# Nanobody design against a DUF2187 domain-containing protein from Bacillaceae

Target sequence: MEAIILLTNTEEPKVKIAELGDVVKFERKEMDLQGVVVKATENSVIVDLKVMPNYQSTEIENYITVVNHKKYTIVAKRKK

Starting nanobody, with both chains numbered sequentially: QVQLQESGGGLVQAGGSLRLSCAVSGSISDDLSEGWYRQAPGKQREFVASIYELGLTVYRDSVKGRFTISRDNAKNTVYLQMNSLKPEDTAVYYCNADEIKDDDHVYTENYWGQGTQVTVSS

Folding the sequences together gives this model.
Amino acid sequence: MEAIILLTNTEEPKVKIAELGDVVKFERKEMDLQGVVVKATENSVIVDLKVMPNYQSTEIENYITVVNHKKYTIVAKRKK
Amino acid sequence: QVQLQESGGGLVQAGGSLRLSCAVSGSISDDLSEGWYRQAPGKQREFVASIYELGLTVYRDSVKGRFTISRDNAKNTVYLQMNSLKPEDTAVYYCNADEIKDDDHVYTENYWGQGTQVTVSS
Repeated sequence: MEAIILLTNTEEPKVKIAELGDVVKFERKEMDLQGVVVKATENSVIVDLKVMPNYQSTEIENYITVVNHKKYTIVAKRKK
Repeated sequence: QVQLQESGGGLVQAGGSLRLSCAVSGSISDDLSEGWYRQAPGKQREFVASIYELGLTVYRDSVKGRFTISRDNAKNTVYLQMNSLKPEDTAVYYCNADEIKDDDHVYTENYWGQGTQVTVSS
């Protein structure tokens, strides 16, 4: 029975991988940050923080940063 | 070093159109993103539009459908086509570029132009 086969296959929890243009959130230095995915690699996304409408510049460095796929959640998908 | 020079600002009546240009020159790595920001008197600089290597574009919600960012790679020039202009679009518009570098870690070098005034009269 196909359902039994699926139940007997042990898989790690699936990592949701963001695509170009998705909005992700992640924690950095005890801050909750959001940004737009502008590039994806095998293990990570590169995220632009300064394009978010609620961006508050308290530091002007590193507006673009790298987030491992296991370290963010997708909060909005790009509209095609 | 990357250098940015804006042009195309001016005075226009509400409902009109302008096209801003940003000429990009200097030593450029492969990973460069460009964008437009604006600042009205007494307000913080705000994001308007950006364009990335693979053609992704991002817009501030209040300009979606009215503004279009584009890039002419042959001319190393980024454009902002502004249609259906409103008085609230009045600001100094700045071209911005971020050079994405990946040595031991990913970081950016950030560049700004001098700005071009856009004034929209009612």

All structures and binding outcomes here are computational predictions, and none comes from an assay.

## Candidate 1

The mutation is H to T at position 105, a CDR3 residue with no lasting target contact. Predicted binding is greatly diminished, and the starting design remains the current lead. The mutant has no reliable placement on the target, and the contacts do not explain why.

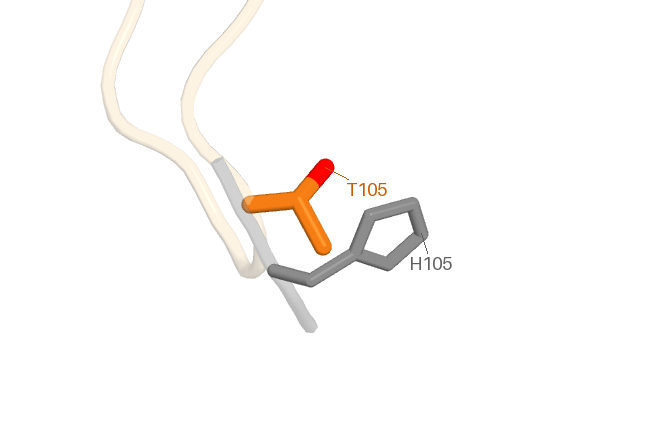
H to T at position 105, with no target residue near enough to draw; close-ups show old side chains gray, new ones orange and target residues blue. Only one of the repeated predictions is pictured each time, with dashes for its possible hydrogen bonds; the discussion ignores those that don't recur across predictions.

## Candidate 2

The mutations are S to G at position 50, Y to D at 52, D to S at 98 and T to L at 108. In CDR2, S50 grazes target V51, while Y52 lies against target V38 and hydrogen-bonds to D48. In CDR3, D98 forms a salt bridge with target K50 near the like-charged D48, and both D98 and T108 touch target I64.

The set makes for a far worse predicted binder and is dropped. No dependable pose emerges. Placing a carboxylate at 52 beside target D48 is one plausible cause.

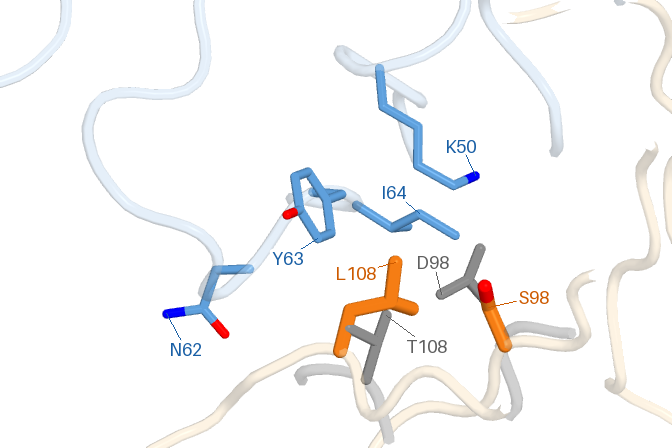
T to L at 108 and D to S at 98, overlaid on the earlier pose near target K50, N62, Y63 and I64.

## Candidate 3

This candidate has D to L at position 31, Y to F at 52, L to K at 56 and I to L at 100. D31 and I100 make no steady contact. Y52 hydrogen-bonds to target D48, and L56 in CDR2 nestles against target L20, G21, V38 and R78.

When these are modeled, the complex is strongly destabilized, so the lead stands. The pose is uncertain. Phenylalanine lacks the hydrogen-bonding hydroxyl, and lysine brings charge to a largely nonpolar patch beside an arginine; either could contribute.

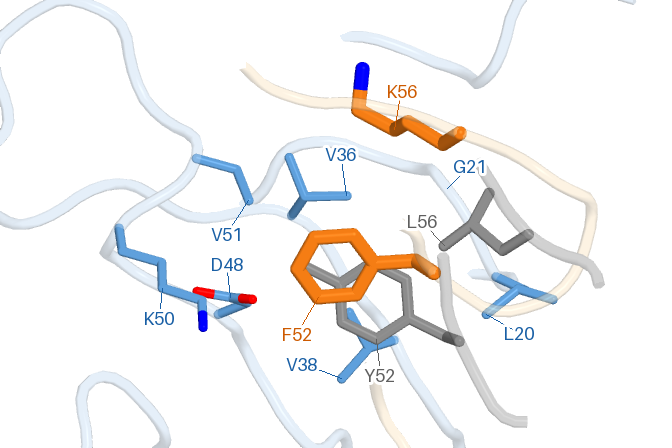
Y to F at 52 and L to K at 56, near target L20, V38 and D48.

## Candidate 4

The mutation is S to K at position 50, where the serine only brushes target V51. The target is predicted to associate less readily with this variant, which is set aside. With no trustworthy pose, one can only infer that a long, positive side chain fits poorly near target V51 and K50.

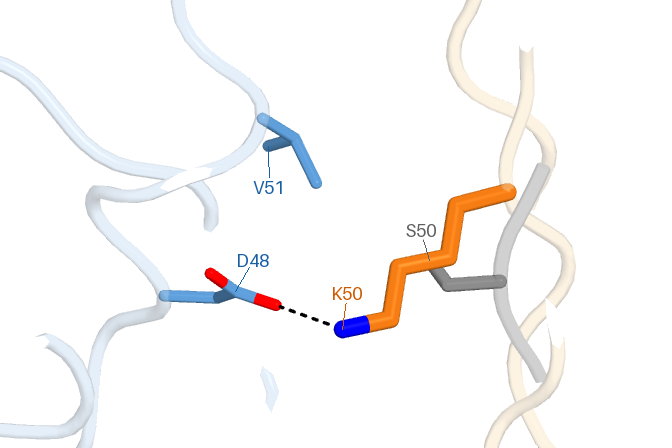
S to K at 50, beside target D48 and V51.

## Candidate 5

Two CDR2 mutations are paired: L to H at position 56 and V to F at 58. L56 covers the target patch around L20 and V38, and V58 rests on target V51.

The pair is a far weaker predicted hit than the current lead and is not kept. Its position on the target is unresolved. Histidine may be too polar for the patch, or the ring at 58 too bulky.

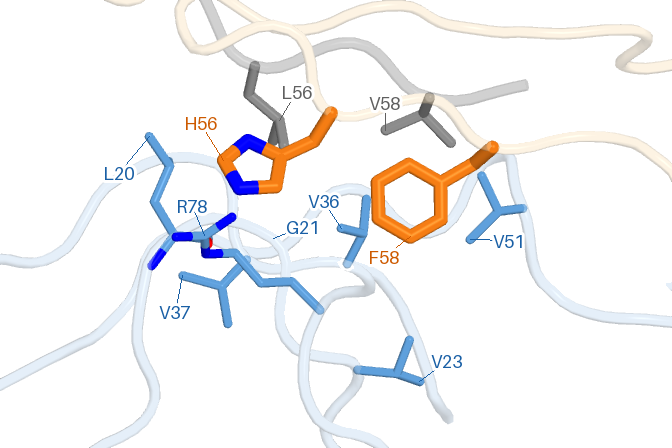
L to H at 56 and V to F at 58, near target L20, V36, V51 and R78.

## Candidate 6

Here L changes to M at position 56, over target L20 and V38, and T to I at 108, against target I64. Computed binding is diminished, and the lead is unchanged. No reliable pose forms. Both replacements are hydrophobic and face hydrophobic partners, so the earlier contacts offer no clear explanation.

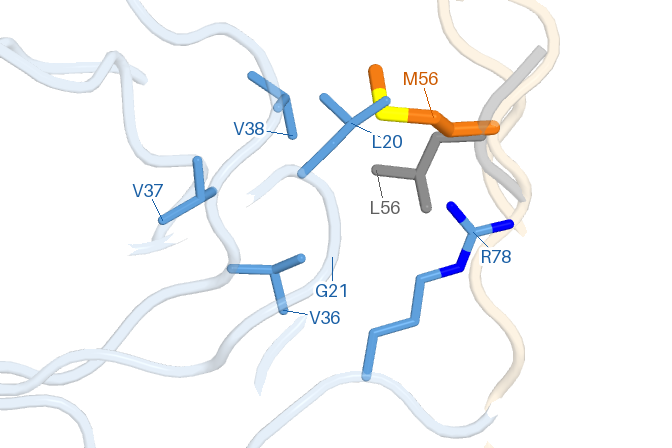
L to M at 56, overlaid on the earlier pose near target L20, G21, V38 and R78.

## Candidate 7

The mutations are S to P at position 33, N to H at 96, D to N at 98 and Y to D at 107. S33 in CDR1 has no steady contact. N96 and Y107 in CDR3 skim target K50 and N62 respectively, and D98 pairs with target K50.

Together they make a far worse predicted binder, which is discarded. The model cannot place it with confidence. Proline might distort the backbone, though no mutation is tested separately.

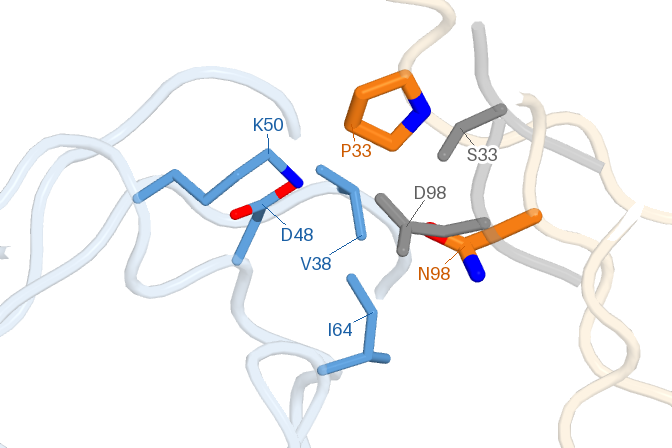
D to N at 98 and S to P at 33, near target V38, D48, K50 and I64.

## Candidate 8

This candidate has D to A at position 98 and K to L at 101. D98 sits between the opposite charges of target K50 and D48 and touches I64, while K101 has no regular partner.

The modeled complex is about as stable as before, so the current lead stays. A98 just reaches target Y63, and L101 remains free. Binder Y52 gains a hydrogen bond to target K50, F47 shifts from target V51 to K50, and T108 loses target I64. The salt bridge appears dispensable, perhaps because repulsion from target D48 offsets it.

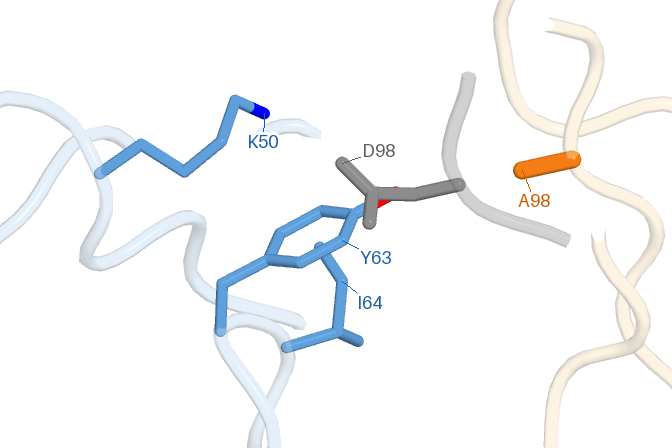
D to A at 98, near target K50, Y63 and I64.

## Candidate 9

The mutations are Y to H at position 52, L to W at 56, Y to D at 107 and N to Y at 110. Y52 and L56 both lean on target V38, with Y52 also bonded to D48. Y107 and N110 in CDR3 lightly touch target N62 and Y63 respectively.

Predicted association is far poorer than for the current lead, which is retained. No convincing pose appears. Altering both main CDR2 contacts at once may disrupt their fit around target V38.

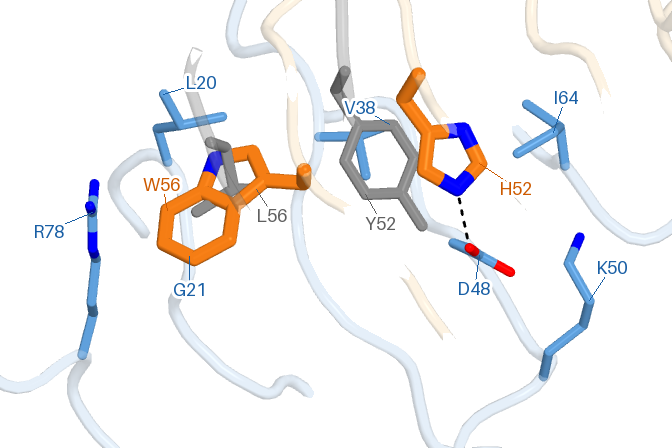
L to W at 56 and Y to H at 52, near target L20, V38, D48 and R78.

## Candidate 10

This set is L to G at position 54, G to D at 55, D to E at 98 and I to L at 100. L54 grazes target L20, D98 pairs with target K50, and G55 and I100 lack steady contacts.

It is a much weaker predicted hit and goes no further. The pose is undetermined. Moving the glycine could upset the CDR2 turn, while glutamate keeps a negative charge near target D48.

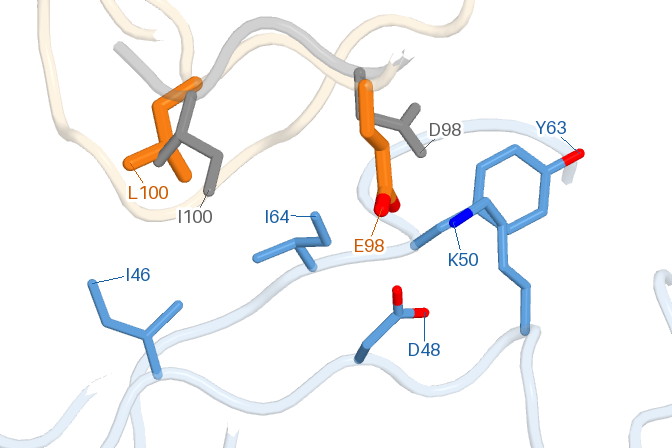
D to E at 98 and I to L at 100, overlaid on the earlier pose near target I46, D48, K50 and I64.

## Candidate 11

The mutation is V to E at position 106, where CDR3 meets V66 on a target strand. Predicted binding is diminished, and the lead holds. The mutant has no dependable pose. A carboxylate probably pays a price for shedding water against this nonpolar surface.

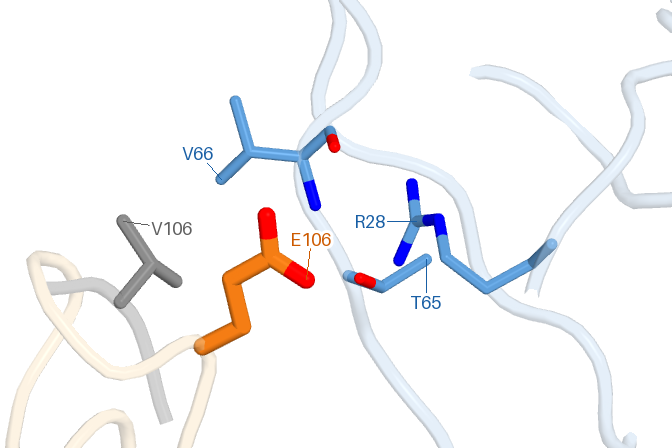
V to E at 106, overlaid on the earlier pose near target R28, T65 and V66.

## Candidate 12

All mutations are in CDR3: D to L at position 98, D to E at 103, H to T at 105 and V to M at 106. D98 meets target K50 and I64 near D48, V106 touches target V66, and D103 and H105 have no steady partners.

The combination makes for a better predicted binder and becomes the current lead. The pose shifts. L98 rests on target Y63 and I64, M106 spreads over target I46, I64, T65 and V66, and E103 forms a salt bridge with target K39. Binder D30 and L32 also reach target K39, while T108 loses target I64.

Added nonpolar contact and new charge pairing may both help, but the credit cannot be divided. T105 still has no steady contact and is carried along despite faring badly alone, so its effect seems to depend on context.

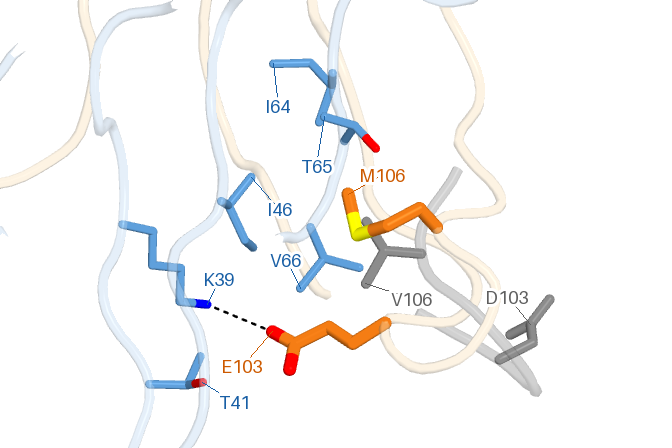
V to M at 106 and D to E at 103, near target K39, I46, I64 and V66.

## Candidate 13

The mutations are Y to E at position 52, L to F at 56, M to V at 106 and N to Y at 110. Y52 now hydrogen-bonds to target D48 and K50, and L56 covers target L20 and V38. M106 spans target I46 and I64 to V66, and N110 brushes target Y63.

The modeled complex is strongly destabilized, and candidate 12 stays the lead. No reliable pose results. As in candidate 2, an acid at 52 facing target D48 is a reasonable suspect.

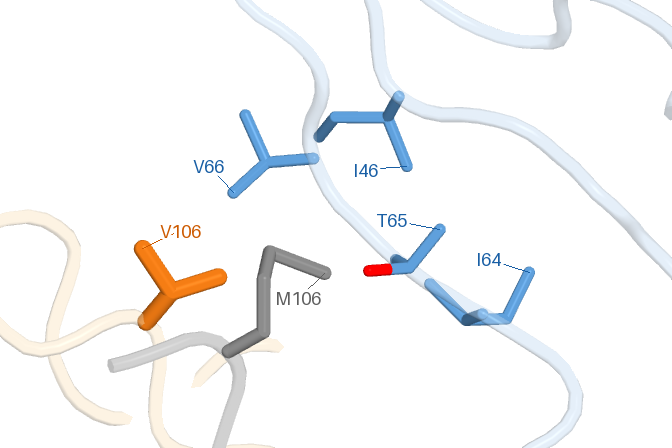
M to V at 106, overlaid on the earlier pose near target I46, I64, T65 and V66.

## Candidate 14

The mutation is M to G at position 106, removing the side chain that lies across target I46, I64, T65 and V66. The target is predicted to associate more readily with this variant, which becomes the current lead.

G106 only skims target I64 and V66, but its neighbors move in: I100 meets target I46, E103 meets target T41, and T108 regains target I64. The D30 salt bridge to target K39 is lost, as are hydrogen bonds from S50 and Y52 to target K50. Glycine may give CDR3 the room or flexibility to settle better, which suggests methionine's broad contact was not essential.

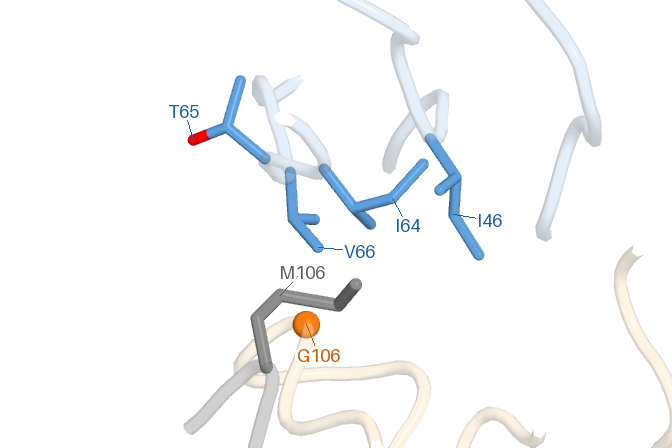
M to G at 106, beside target I46, I64, T65 and V66.

## Candidate 15

This candidate has V to L at position 58 and N to H at 110. V58 touches target V51, and N110 makes slight contact with target Y63.

It is a stronger predicted hit and takes over as the current lead. L58 keeps target V51 and extends to V36 and D48. H110 lies against target E61 and Y63 and hydrogen-bonds to the E61 backbone, while binder S50 recovers its bond to target K50. Leucine's extra reach and histidine's polar ring both look useful, although neither is tested alone.

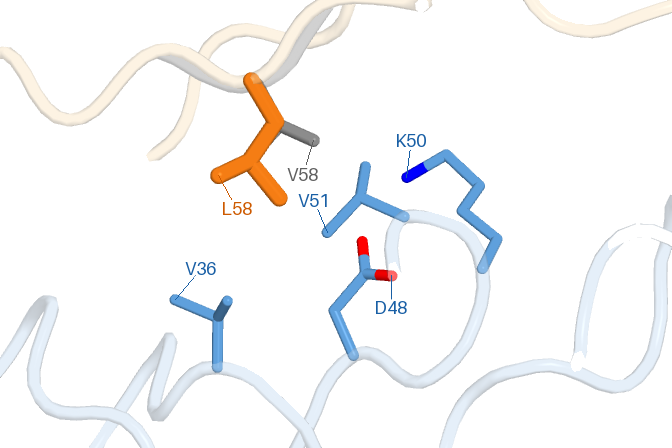
V to L at 58, near target V36, D48, K50 and V51.

## Candidate 16

The mutation is L to F at position 56, over target L20, G21, V38 and R78. Predicted binding is preserved at about the same level, and candidate 15 remains the lead.

F56 keeps those partners and adds target V36, and binder E53 reaches target K39. However, L58 loses target V36, L32 loses target V38, and the L54 backbone loses its hydrogen bond to target R78. The larger ring seems to trade contacts with its neighbors. Its tolerance here suggests that other mutations drove the loss in candidate 13.

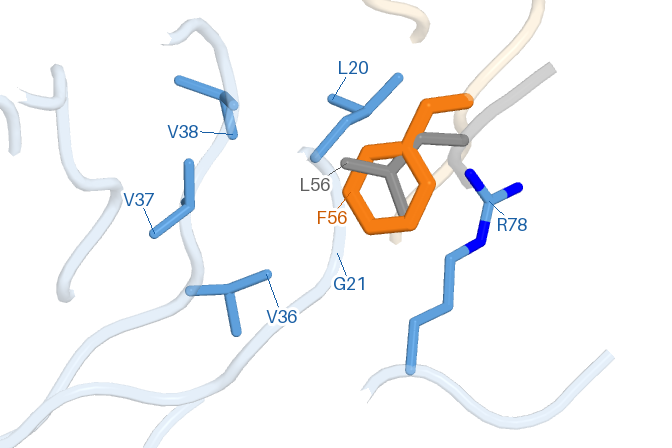
L to F at 56, near target L20, G21, V36, V38 and R78.

## Candidate 17

The mutation is E to K at position 103, where the glutamate pairs with target K39 and rests on T41 and I46. It makes for an essentially unchanged predicted binder and is not adopted.

K103 still touches target T41 and I46 but now sits near the like charge of K39, which gains a salt bridge with binder E53. That new partner may compensate, and the long side chain at 103 may matter more than its charge.

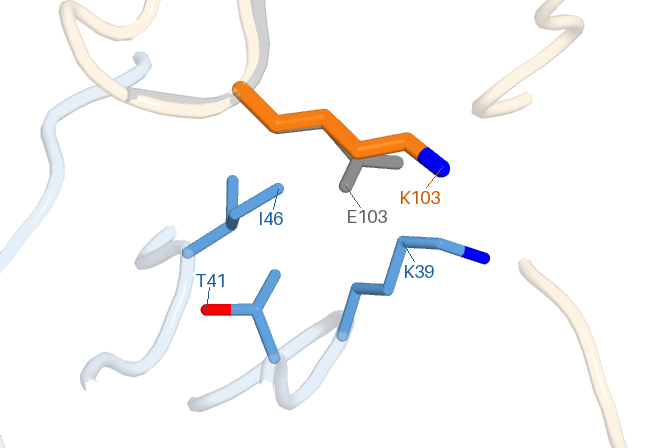
E to K at 103, beside target K39, T41 and I46.

## What this target wants from a binder

Candidate 15 is the best design, with a confidently modeled interface and far better predicted binding than the start. It carries L58, L98, E103, T105, G106 and H110.

Final sequence: QVQLQESGGGLVQAGGSLRLSCAVSGSISDDLSEGWYRQAPGKQREFVASIYELGLTLYRDSVKGRFTISRDNAKNTVYLQMNSLKPEDTAVYYCNALEIKDEDTGYTEHYWGQGTQVTVSS

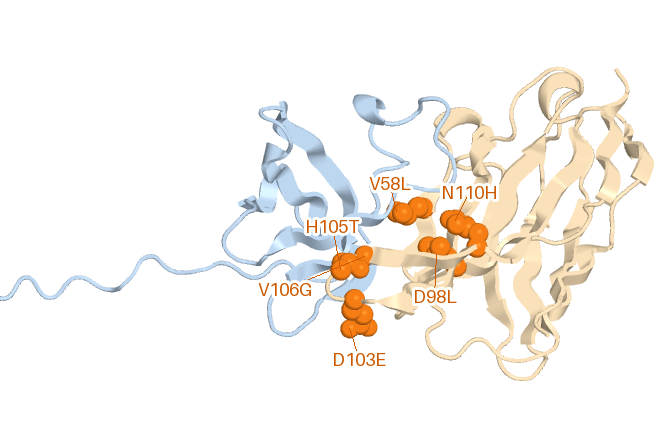
The final complex, with the target pale blue, the binder pale orange and side chains that differ from the start as orange spheres.

In CDR2, the predictions favor nonpolar cover for target L20, V36, V38 and V51, supplied by leucine or phenylalanine at 56 and leucine at 58. They favor keeping Y52, which touches target V38 and hydrogen-bonds to D48. Every candidate that replaces it fares far worse, though always with other mutations present. The small S50 bonds to target K50, with framework F47 alongside.

In CDR3, the predictions favor L98 against target Y63 and I64, and glycine at 106, with I100 and T108 reaching target I46 and I64. Position 103 accepts a long side chain of either charge. H110 and framework W112 engage the target loop around E61, while L32 in CDR1 adds contact with target V38, K39 and I64.

The predictions argue against lysine at 50 and glutamate at 106, and less directly against acids at 52 or polar residues at 56. Neither salt bridge tested, at 98 or 103, appears essential. A close nonpolar fit edged with hydrogen bonds seems to count for more.